Substitutions in a minibinder for a MoaD/ThiS family protein

The target is a MoaD/ThiS family protein from Bacillaceae.

Target sequence: MSVQITFSGSLVNQSTPEVWNVLEEEFESVILLLKKEKPSLYKKIIDSNGNFRSFVGVYLNGTQLEGHFKDIKLRQNDEVLFIGSVAGG

Starting binder sequence: SLSDEEAARLIYELLREYVLDPGIIREFVRRLVEVKNRPGSFTSKFREVIKILNDLEEVAPLIDPERFRRGKDSLAVRIVEILMAN

In silico complex, binder last:
């Protein structure tokens, strides 16, 4: 099972997005893996209460997630996009 | 779904906030609308749109370059939403 995670350039301080492929079947597991393997990026995306930061947009296959990710199941070839340049940030 | 012409009009209005030269806007709108007609996912089209916006940033005199840079990723999402609207 492969899920493609994309971080927009603003989150990773690049002009182009960064891609990270993972094998997780649940969105919450992706977040735990992010915390373990990319802790600085995790802190940019997740607040101290475990929620998406208000200036971060999160899209699963083009549908925006509304700040919670418990019980979200992932399928083969799902794509997650994190962007960090929401207005007001 | 939106026609190419309607998508072009909406994207033009988005780019007017950053670029004064209507010829440059029309050229880049044409390139962006071509992404609409290619196969691809939301995320793959986001990556294609970012490449086009990076080219725009490089070649166009921008009204406020820092504002464009800060808003580029959100602008790309808005453009992809237009390109994939039903």
């Amino acid at each position: 099972m492969s899920v493609q995670i994309t971080f927009s350039g603003s989150l990773v301080n690049q002009s182009t997005p960064e891609v990270w492929n993972v094998l997780e079947e649940e969105f919450e597991s992706v977040i735990l893996l992010l915390k373990k393997e990319k802790p600085s990026l995790y802190k940019k995306i997740i607040d101290s209460n475990g929620n998406f930061r208000s200036f971060v947009g999160v899209y699963l296959n083009g549908t925006q997630l509304e700040g919670h990710f418990k019980d979200i199941k992932l399928r083969q070839n799902d794509e997650v996009l994190f962007i960090g340049s929401v207005a007001g940030g | 779904s939106l026609s190419d012409e309607e998508a072009a009009r909406l994207i033009y209005e988005l780019l007017r906030e950053y670029v004064l030269d209507p010829g440059i806007i029309r050229e880049f709108v044409r390139r962006l609308v071509e992404v609409k007609n290619r196969p691809g996912s939301f995320t793959s089209k986001f990556r294609e749109v970012i490449k086009i916006l990076n080219d725009l940033e490089e070649v166009a005199p921008l009204i406020d370059p820092e504002r464009f840079r800060r808003g580029k990723d959100s602008l790309a999402v808005r453009i992809v939403e237009i390109l994939m609207a039903n």

Nothing here has been tested experimentally: all structures and effects on binding are computed predictions.

The starting binder is the first baseline. Its Asp73 hydrogen-bonds to target Ser8 and Ser10, and its Val77 rests against target Tyr59 and Ile83. What follows from changing aspartate 73 to histidine and valine 77 to tyrosine?

Prediction: The modelled interface deteriorates sharply, leaving no reliable placement for the binder. The larger rings may crowd the surface, though their effects cannot be separated.

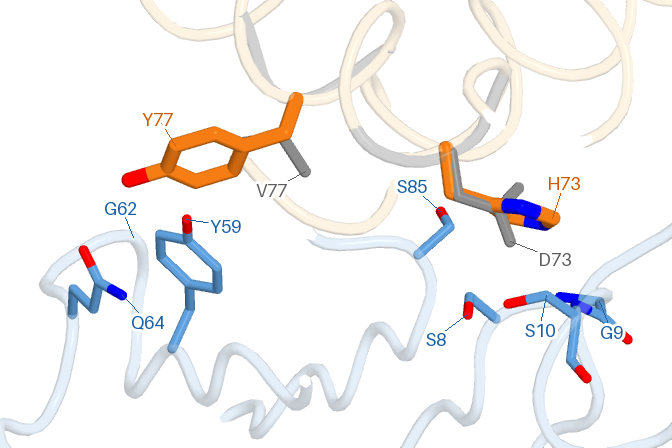
Aspartate 73 to histidine and valine 77 to tyrosine, overlaid on the baseline pose near target Ser8, Ser10 and Tyr59, with old side chains gray, new ones orange and target residues blue. Throughout, dashed lines are the polar contacts of just the one model drawn; a bond that most other predictions lack is treated as absent in the text.

The next candidate changes threonine 43 to alanine, isoleucine 50 to serine and glutamate 81 to isoleucine. Thr43 lies against target Thr6 and Glu79, Ile50 grazes target Ser15 and Pro17, and Glu81 grazes target Tyr59. How does it fare?

Prediction: The modelled interface deteriorates. Ala43 keeps only Glu79, Ser50 meets Pro17 and Ile81 has no lasting partner. Reduced packing may outweigh a new hydrogen bond from binder Arg47 to target Thr6.

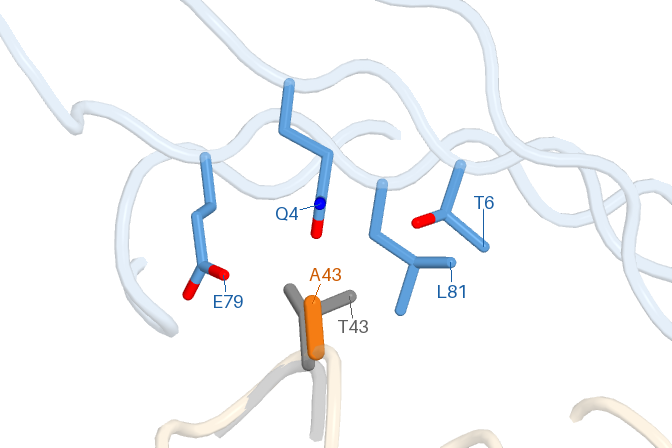
Threonine 43 to alanine, near target Thr6 and Glu79.

Binder Phe42 sits against target Tyr59, Gly62 and Leu81, Asn54 hydrogen-bonds to the target's Ser15 backbone, and Asp73 bonds to Ser8 and Ser10. What about phenylalanine 42 to serine, asparagine 54 to glutamine and aspartate 73 to methionine?

Prediction: The modelled interface deteriorates severely, and no dependable pose emerges. Losing an aromatic ring and a hydrogen-bonding carboxylate together is a plausible cause.

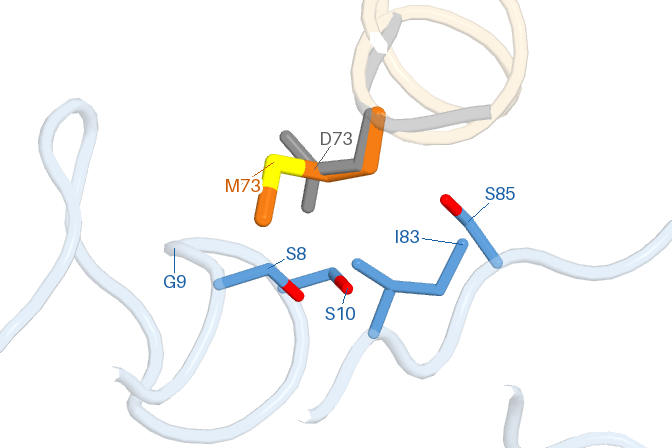
Aspartate 73 to methionine, overlaid on the baseline pose near target Ser8 and Ser10.

Consider threonine 43 to histidine, phenylalanine 46 to leucine and valine 77 to tyrosine. On the target, Thr43 touches Thr6 and Glu79; Phe46 covers Ser8, Pro17, Leu81 and Ile83; and Val77 meets Tyr59 and Ile83. What happens?

Prediction: Again the modelled interface deteriorates sharply, with the binder's position uncertain. Shrinking one packing residue while enlarging its neighbours may spoil the fit.

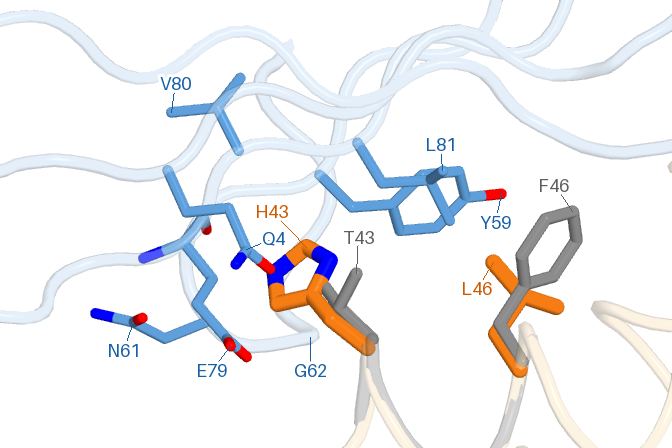
Threonine 43 to histidine and phenylalanine 46 to leucine, overlaid on the baseline pose near target Tyr59, Glu79 and Leu81.

Binder Arg47 hydrogen-bonds to target Gln4, while Glu58 and Gly71 make no regular target contact. What is the effect of arginine 47 to isoleucine, glutamate 58 to glycine and glycine 71 to alanine?

Prediction: The modelled interface improves, and this candidate becomes the baseline. Ile47 settles against target Pro17, whose nonpolar ring may suit a hydrocarbon partner. Gly58 and Ala71 stay clear of the target but could contribute through the fold.

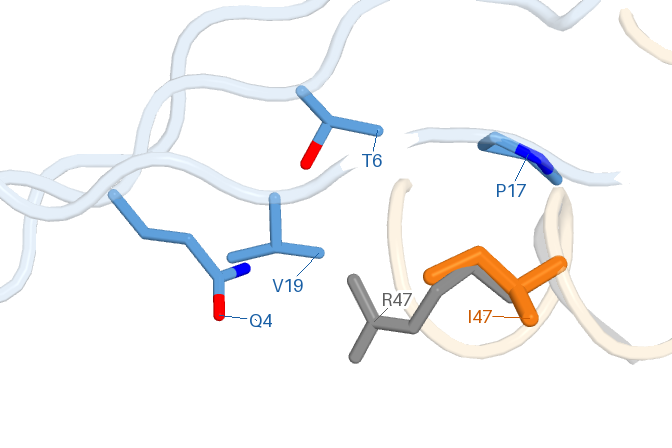
Arginine 47 to isoleucine, near target Gln4 and Pro17.

What if threonine 43 to serine is paired with arginine 70 to glutamate? Thr43 contacts target Thr6 and Glu79, and Arg70 only brushes target Ser85.

Prediction: The modelled interface holds about level, so the baseline stays. Ser43 leaves Thr6 but touches and hydrogen-bonds to Glu79. Glu70 meets target Val86, and binder Ile50 closes on target Pro17. A small hydroxyl side chain seems adequate at 43.

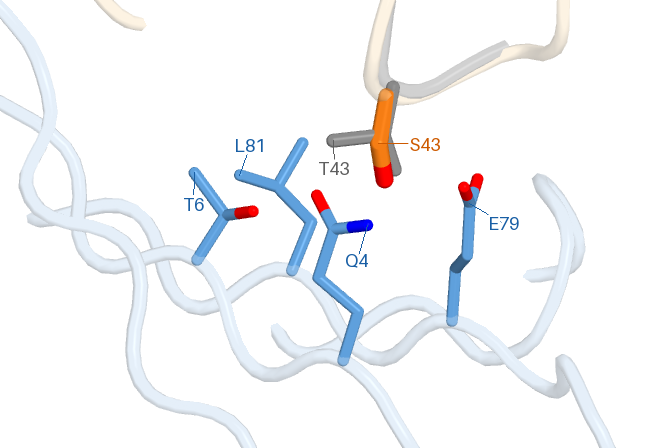
Threonine 43 to serine, near target Thr6 and Glu79.

Binder Ser41, in a loop, hydrogen-bonds to target Glu79, and Glu81, in helix 4, just reaches target Tyr59. How do serine 41 to threonine and glutamate 81 to tyrosine perform?

Prediction: The modelled interface improves, and both substitutions enter the baseline. Thr41 keeps its bond and adds packing against Glu79, while Tyr81 hydrogen-bonds to the target's Gly62 backbone, probably helped by its reach. Binder Asp73 trades its bond to the target's Ser10 backbone for contact with Ile83.

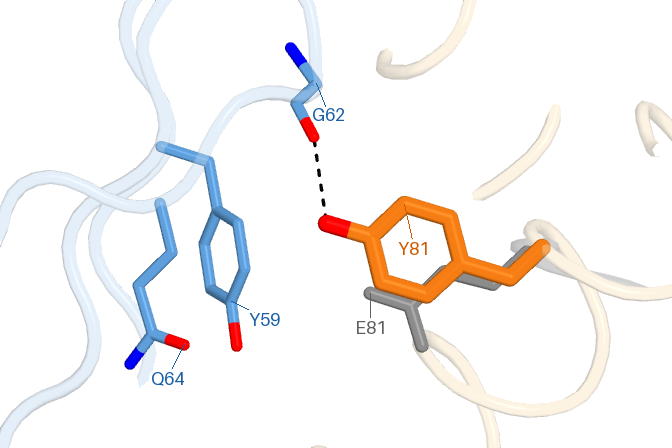
Glutamate 81 to tyrosine, near target Tyr59 and Gly62.

Binder Thr43 now touches target Thr6 and bonds to Glu79, Asp73 bonds to target Ser8 and Ser10 beside Ile83, and Val77 leans on target Tyr59. What comes of threonine 43 to serine, aspartate 73 to tyrosine and valine 77 to leucine?

Prediction: The modelled interface deteriorates greatly, without a trustworthy pose. Since Ser43 was tolerated earlier, the added bulk at 73 or 77 is the likelier cause.

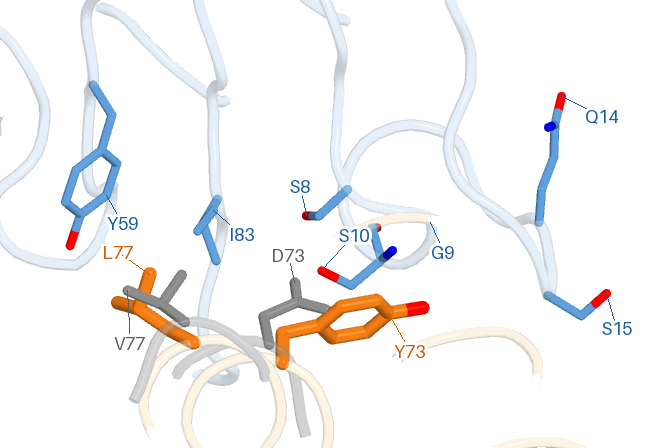
Aspartate 73 to tyrosine and valine 77 to leucine, near target Ser8, Ser10 and Tyr59.

Another candidate combines phenylalanine 42 to leucine, arginine 70 to glutamine and valine 77 to arginine. Phe42 contacts target Tyr59, Gly62 and Leu81, Arg70 contacts target Val86, and Val77 contacts target Tyr59. What results?

Prediction: The modelled interface deteriorates. Leu42 keeps the same partners, but Gln70 hardly reaches Val86 and Arg77 moves to target Ile83. Binder Thr43 loses target Glu79, and Asp73 exchanges Ile83 for backbone bonds at target Gly9 and Ser10, suggesting a disturbed fit across the surface.

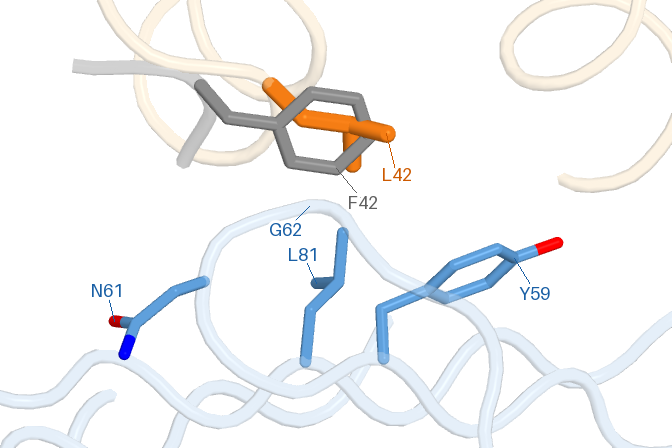
Phenylalanine 42 to leucine, near target Tyr59, Gly62 and Leu81.

Binder Thr41 bonds to target Glu79, while Phe42 and Phe46 share target Leu81 and extend to Tyr59 and Ile83 respectively. What do threonine 41 to valine, phenylalanine 42 to leucine and phenylalanine 46 to valine do?

Prediction: The modelled interface deteriorates drastically. The binder adopts a different pose in which none of the new residues holds the target. Removing the hydroxyl and both rings probably leaves too little to anchor this region.

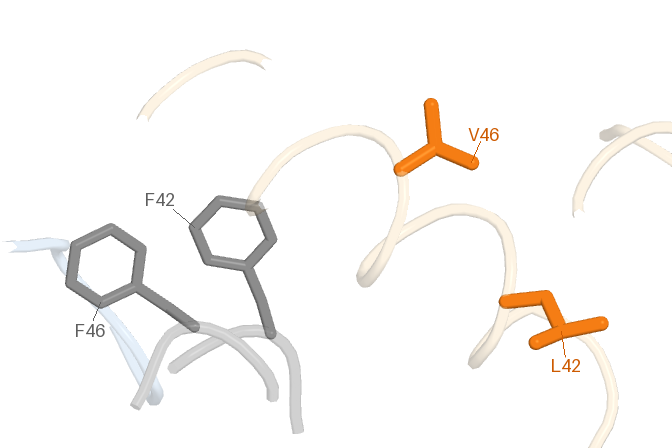
Phenylalanine 46 to valine and phenylalanine 42 to leucine, with the old binder overlaid on the new pose and no target residue close enough to draw.

How does the binder respond to isoleucine 50 to lysine with aspartate 73 to serine? Ile50 skims target Ser15 and Pro17, and Asp73 bonds to target Ser8 and Ser10 and touches Ile83.

Prediction: The modelled interface deteriorates sharply. Ser73 retains only Ile83, perhaps being too short to bridge the serines, and Lys50 merely grazes Ser10. Binder Phe46 also loses Pro17, and Asn54 loses its bond to Ser15.

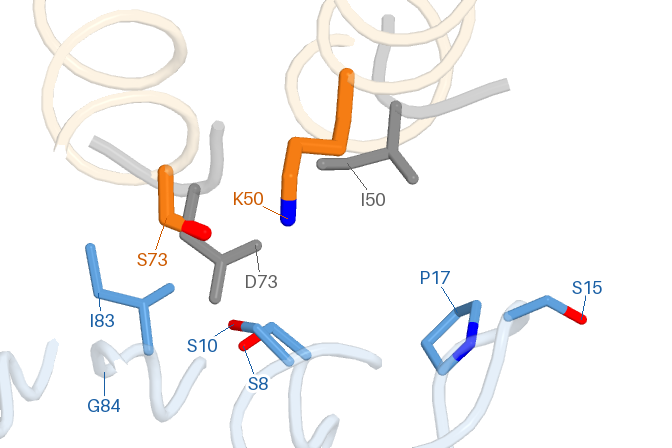
Aspartate 73 to serine and isoleucine 50 to lysine, near target Ser8, Ser10, Ser15 and Pro17.

Take phenylalanine 46 to leucine, aspartate 73 to glutamate and tyrosine 81 to histidine. Phe46 spans target Ser8, Pro17, Leu81 and Ile83, Asp73 bonds to target Ser8 and Ser10, and Tyr81 bonds to the target's Gly62 backbone. Where does this lead?

Prediction: The modelled interface deteriorates greatly, although Glu73 and His81 preserve those bonds. Leu46 reaches only Leu81, and binder Phe42 loses target Tyr59 and Leu81. The polar contacts apparently cannot compensate for the missing packing.

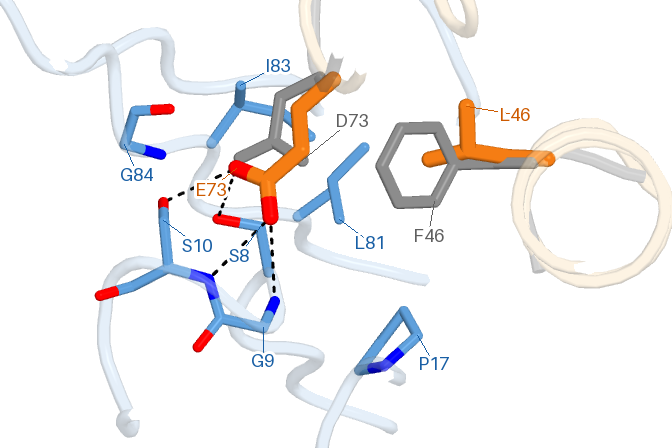
Aspartate 73 to glutamate and phenylalanine 46 to leucine, near target Ser8, Ser10, Pro17 and Leu81.

Binder Val35 and Ile63 have no regular target partner, and Ser74 hydrogen-bonds to target Ser85. What about valine 35 to isoleucine, isoleucine 63 to threonine and serine 74 to isoleucine?

Prediction: The modelled interface improves, making this candidate the baseline. Ile74 gives up the bond and only lightly touches target Tyr59 and Ile83, while Ile35 and Thr63 remain off the interface. These contacts do not readily explain the gain.

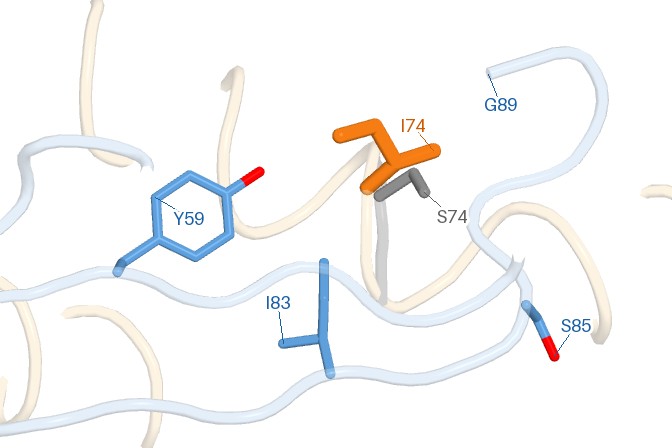
Serine 74 to isoleucine, near target Tyr59, Ile83 and Ser85.

Binder Phe46 now covers target Pro17, Leu81 and Ile83, Asp73 bonds to target Ser8, Ser10 and the Gly84 backbone, and Val77 meets target Tyr59. What follows from phenylalanine 46 to leucine, aspartate 73 to glycine and valine 77 to isoleucine?

Prediction: The modelled interface deteriorates severely, and the binder cannot be placed with confidence. Glycine offers no side chain to the serines, which probably compounds the loss of the ring at 46.

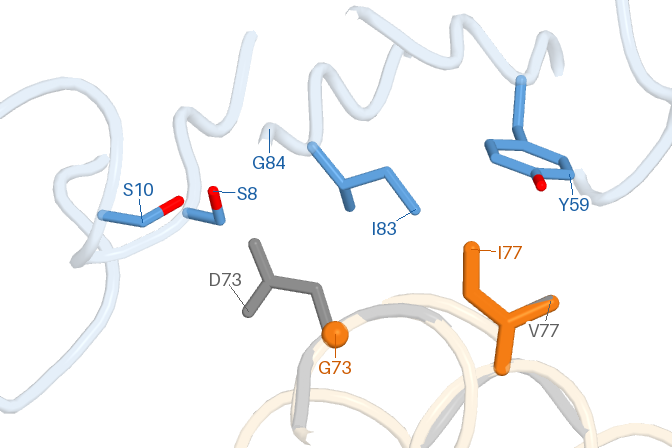
Aspartate 73 to glycine and valine 77 to isoleucine, overlaid on the baseline pose near target Ser8, Ser10 and Tyr59.

Suppose the substitutions are phenylalanine 46 to alanine, aspartate 73 to asparagine and tyrosine 81 to histidine. Phe46 and Asp73 start with those same partners, and Tyr81 rests on target Tyr59 while bonding to Gly62. What happens?

Prediction: The modelled interface deteriorates sharply as the pose shifts. Ala46 scarcely reaches target Leu81, Asn73 keeps Ile83 and Gly84 but loses both serines, and His81 keeps only Gly62. Binder Asn54 also releases target Ser15. Lost bulk and lost charge may both contribute.

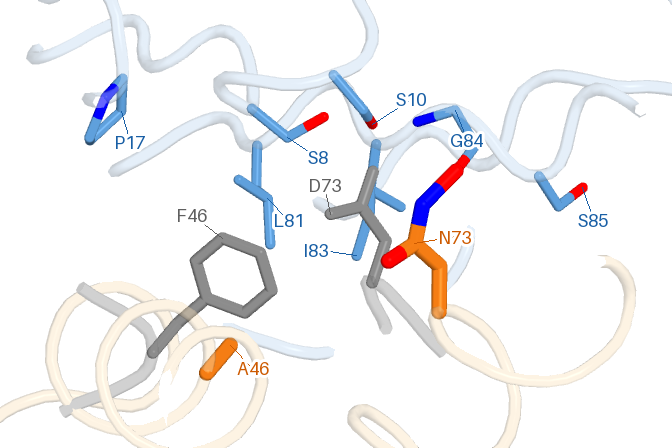
Aspartate 73 to asparagine and phenylalanine 46 to alanine, near target Ser8, Ser10, Leu81 and Ile83.

Binder Thr41 touches and bonds to target Glu79, whereas Ile35 and Ala71 lack target partners. What is the effect of isoleucine 35 to valine, threonine 41 to serine and alanine 71 to glycine?

Prediction: The modelled interface is essentially unchanged, and the baseline stands. Ser41 keeps the bond without the packing, and the others remain out of contact. The hydroxyl at 41 seems to matter more than the methyl.

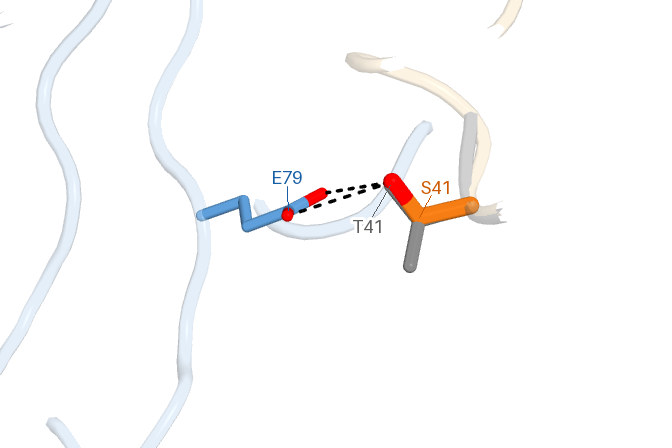
Threonine 41 to serine, beside target Glu79.

How do phenylalanine 42 to tyrosine and isoleucine 50 to threonine fare? Phe42 lies against target Tyr59, Gly62 and Leu81, and Ile50 brushes target Ser15 and Pro17.

Prediction: The modelled interface deteriorates greatly. Tyr42 loses Tyr59, while Thr50 meets Pro17. Binder Tyr81 loses its Gly62 bond, and Asp73 shifts from target Ile83 and Gly84 toward Ser8 and Ser10. The added hydroxyl at 42 may fit poorly, though Thr50 could share the blame.

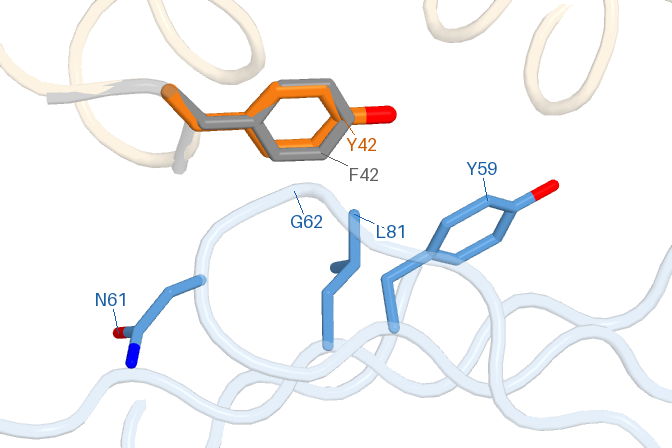
Phenylalanine 42 to tyrosine, near target Tyr59, Gly62 and Leu81.

Binder Phe42 and Val77 both touch target Tyr59, and Ile47 touches target Pro17. What comes of phenylalanine 42 to glutamate, isoleucine 47 to leucine and valine 77 to arginine?

Prediction: The modelled interface deteriorates severely, with no credible pose. Burying charged groups against this largely nonpolar patch is probably costly.

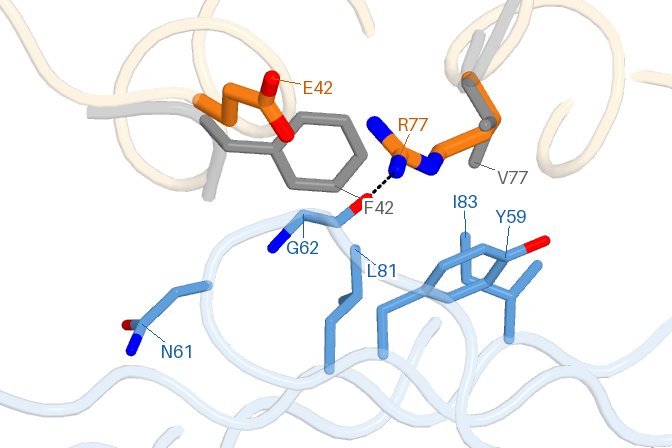
Phenylalanine 42 to glutamate and valine 77 to arginine, overlaid on the baseline pose near target Tyr59, Leu81 and Ile83.

Binder Asn54 bonds to the target's Ser15 backbone, and Tyr81 contacts target Tyr59 and Gly62. What do asparagine 54 to histidine and tyrosine 81 to aspartate do?

Prediction: The modelled interface deteriorates. His54 only grazes Ser15, Asp81 has no lasting partner, and binder Phe46 loses target Pro17. Aspartate is probably too short to replace tyrosine here.

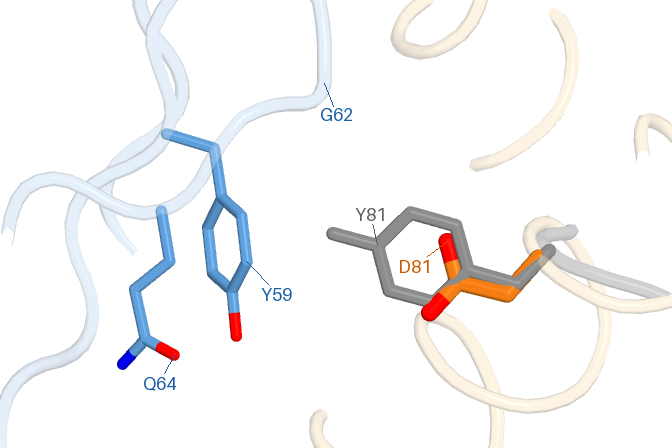
Tyrosine 81 to aspartate, near target Tyr59 and Gly62.

The best design is the baseline carrying Ile35, Thr41, Ile47, Gly58, Thr63, Ala71, Ile74 and Tyr81. Its modelled interface is confidently predicted and improves greatly on the start.

Final binder sequence: SLSDEEAARLIYELLREYVLDPGIIREFVRRLVEIKNRPGTFTSKFIEVIKILNDLEGVAPLTDPERFRRAKDILAVRIVYILMAN

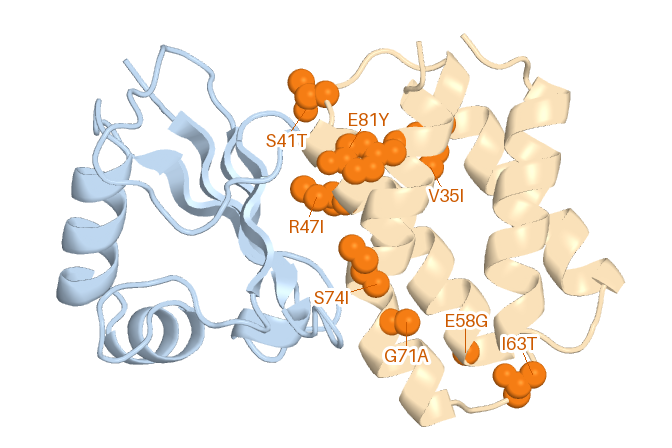
The final complex, with the target pale blue, the binder pale orange and side chains that differ from the start as orange spheres.

What does this target want from a binder? Because substitutions came in groups, each preference is an inference. The predictions favor phenylalanine at binder positions 42 and 46, covering target Tyr59, Leu81, Ile83 and Pro17, and aspartate at 73, bonding to target Ser8, Ser10 and Gly84. They also favor a compact valine at 77 against target Tyr59. Every candidate replacing any of these fares worse.

Around that core, the predictions favor serine or threonine at 41 and 43 beside target Glu79, isoleucine at 47 and 50 near target Pro17, asparagine at 54 for the target's Ser15 backbone, and tyrosine at 81 reaching target Tyr59 and Gly62. They argue against shrinking the phenylalanines, making 42 polar, putting bulk or charge at 77, and exchanging Asp73 even for a close relative.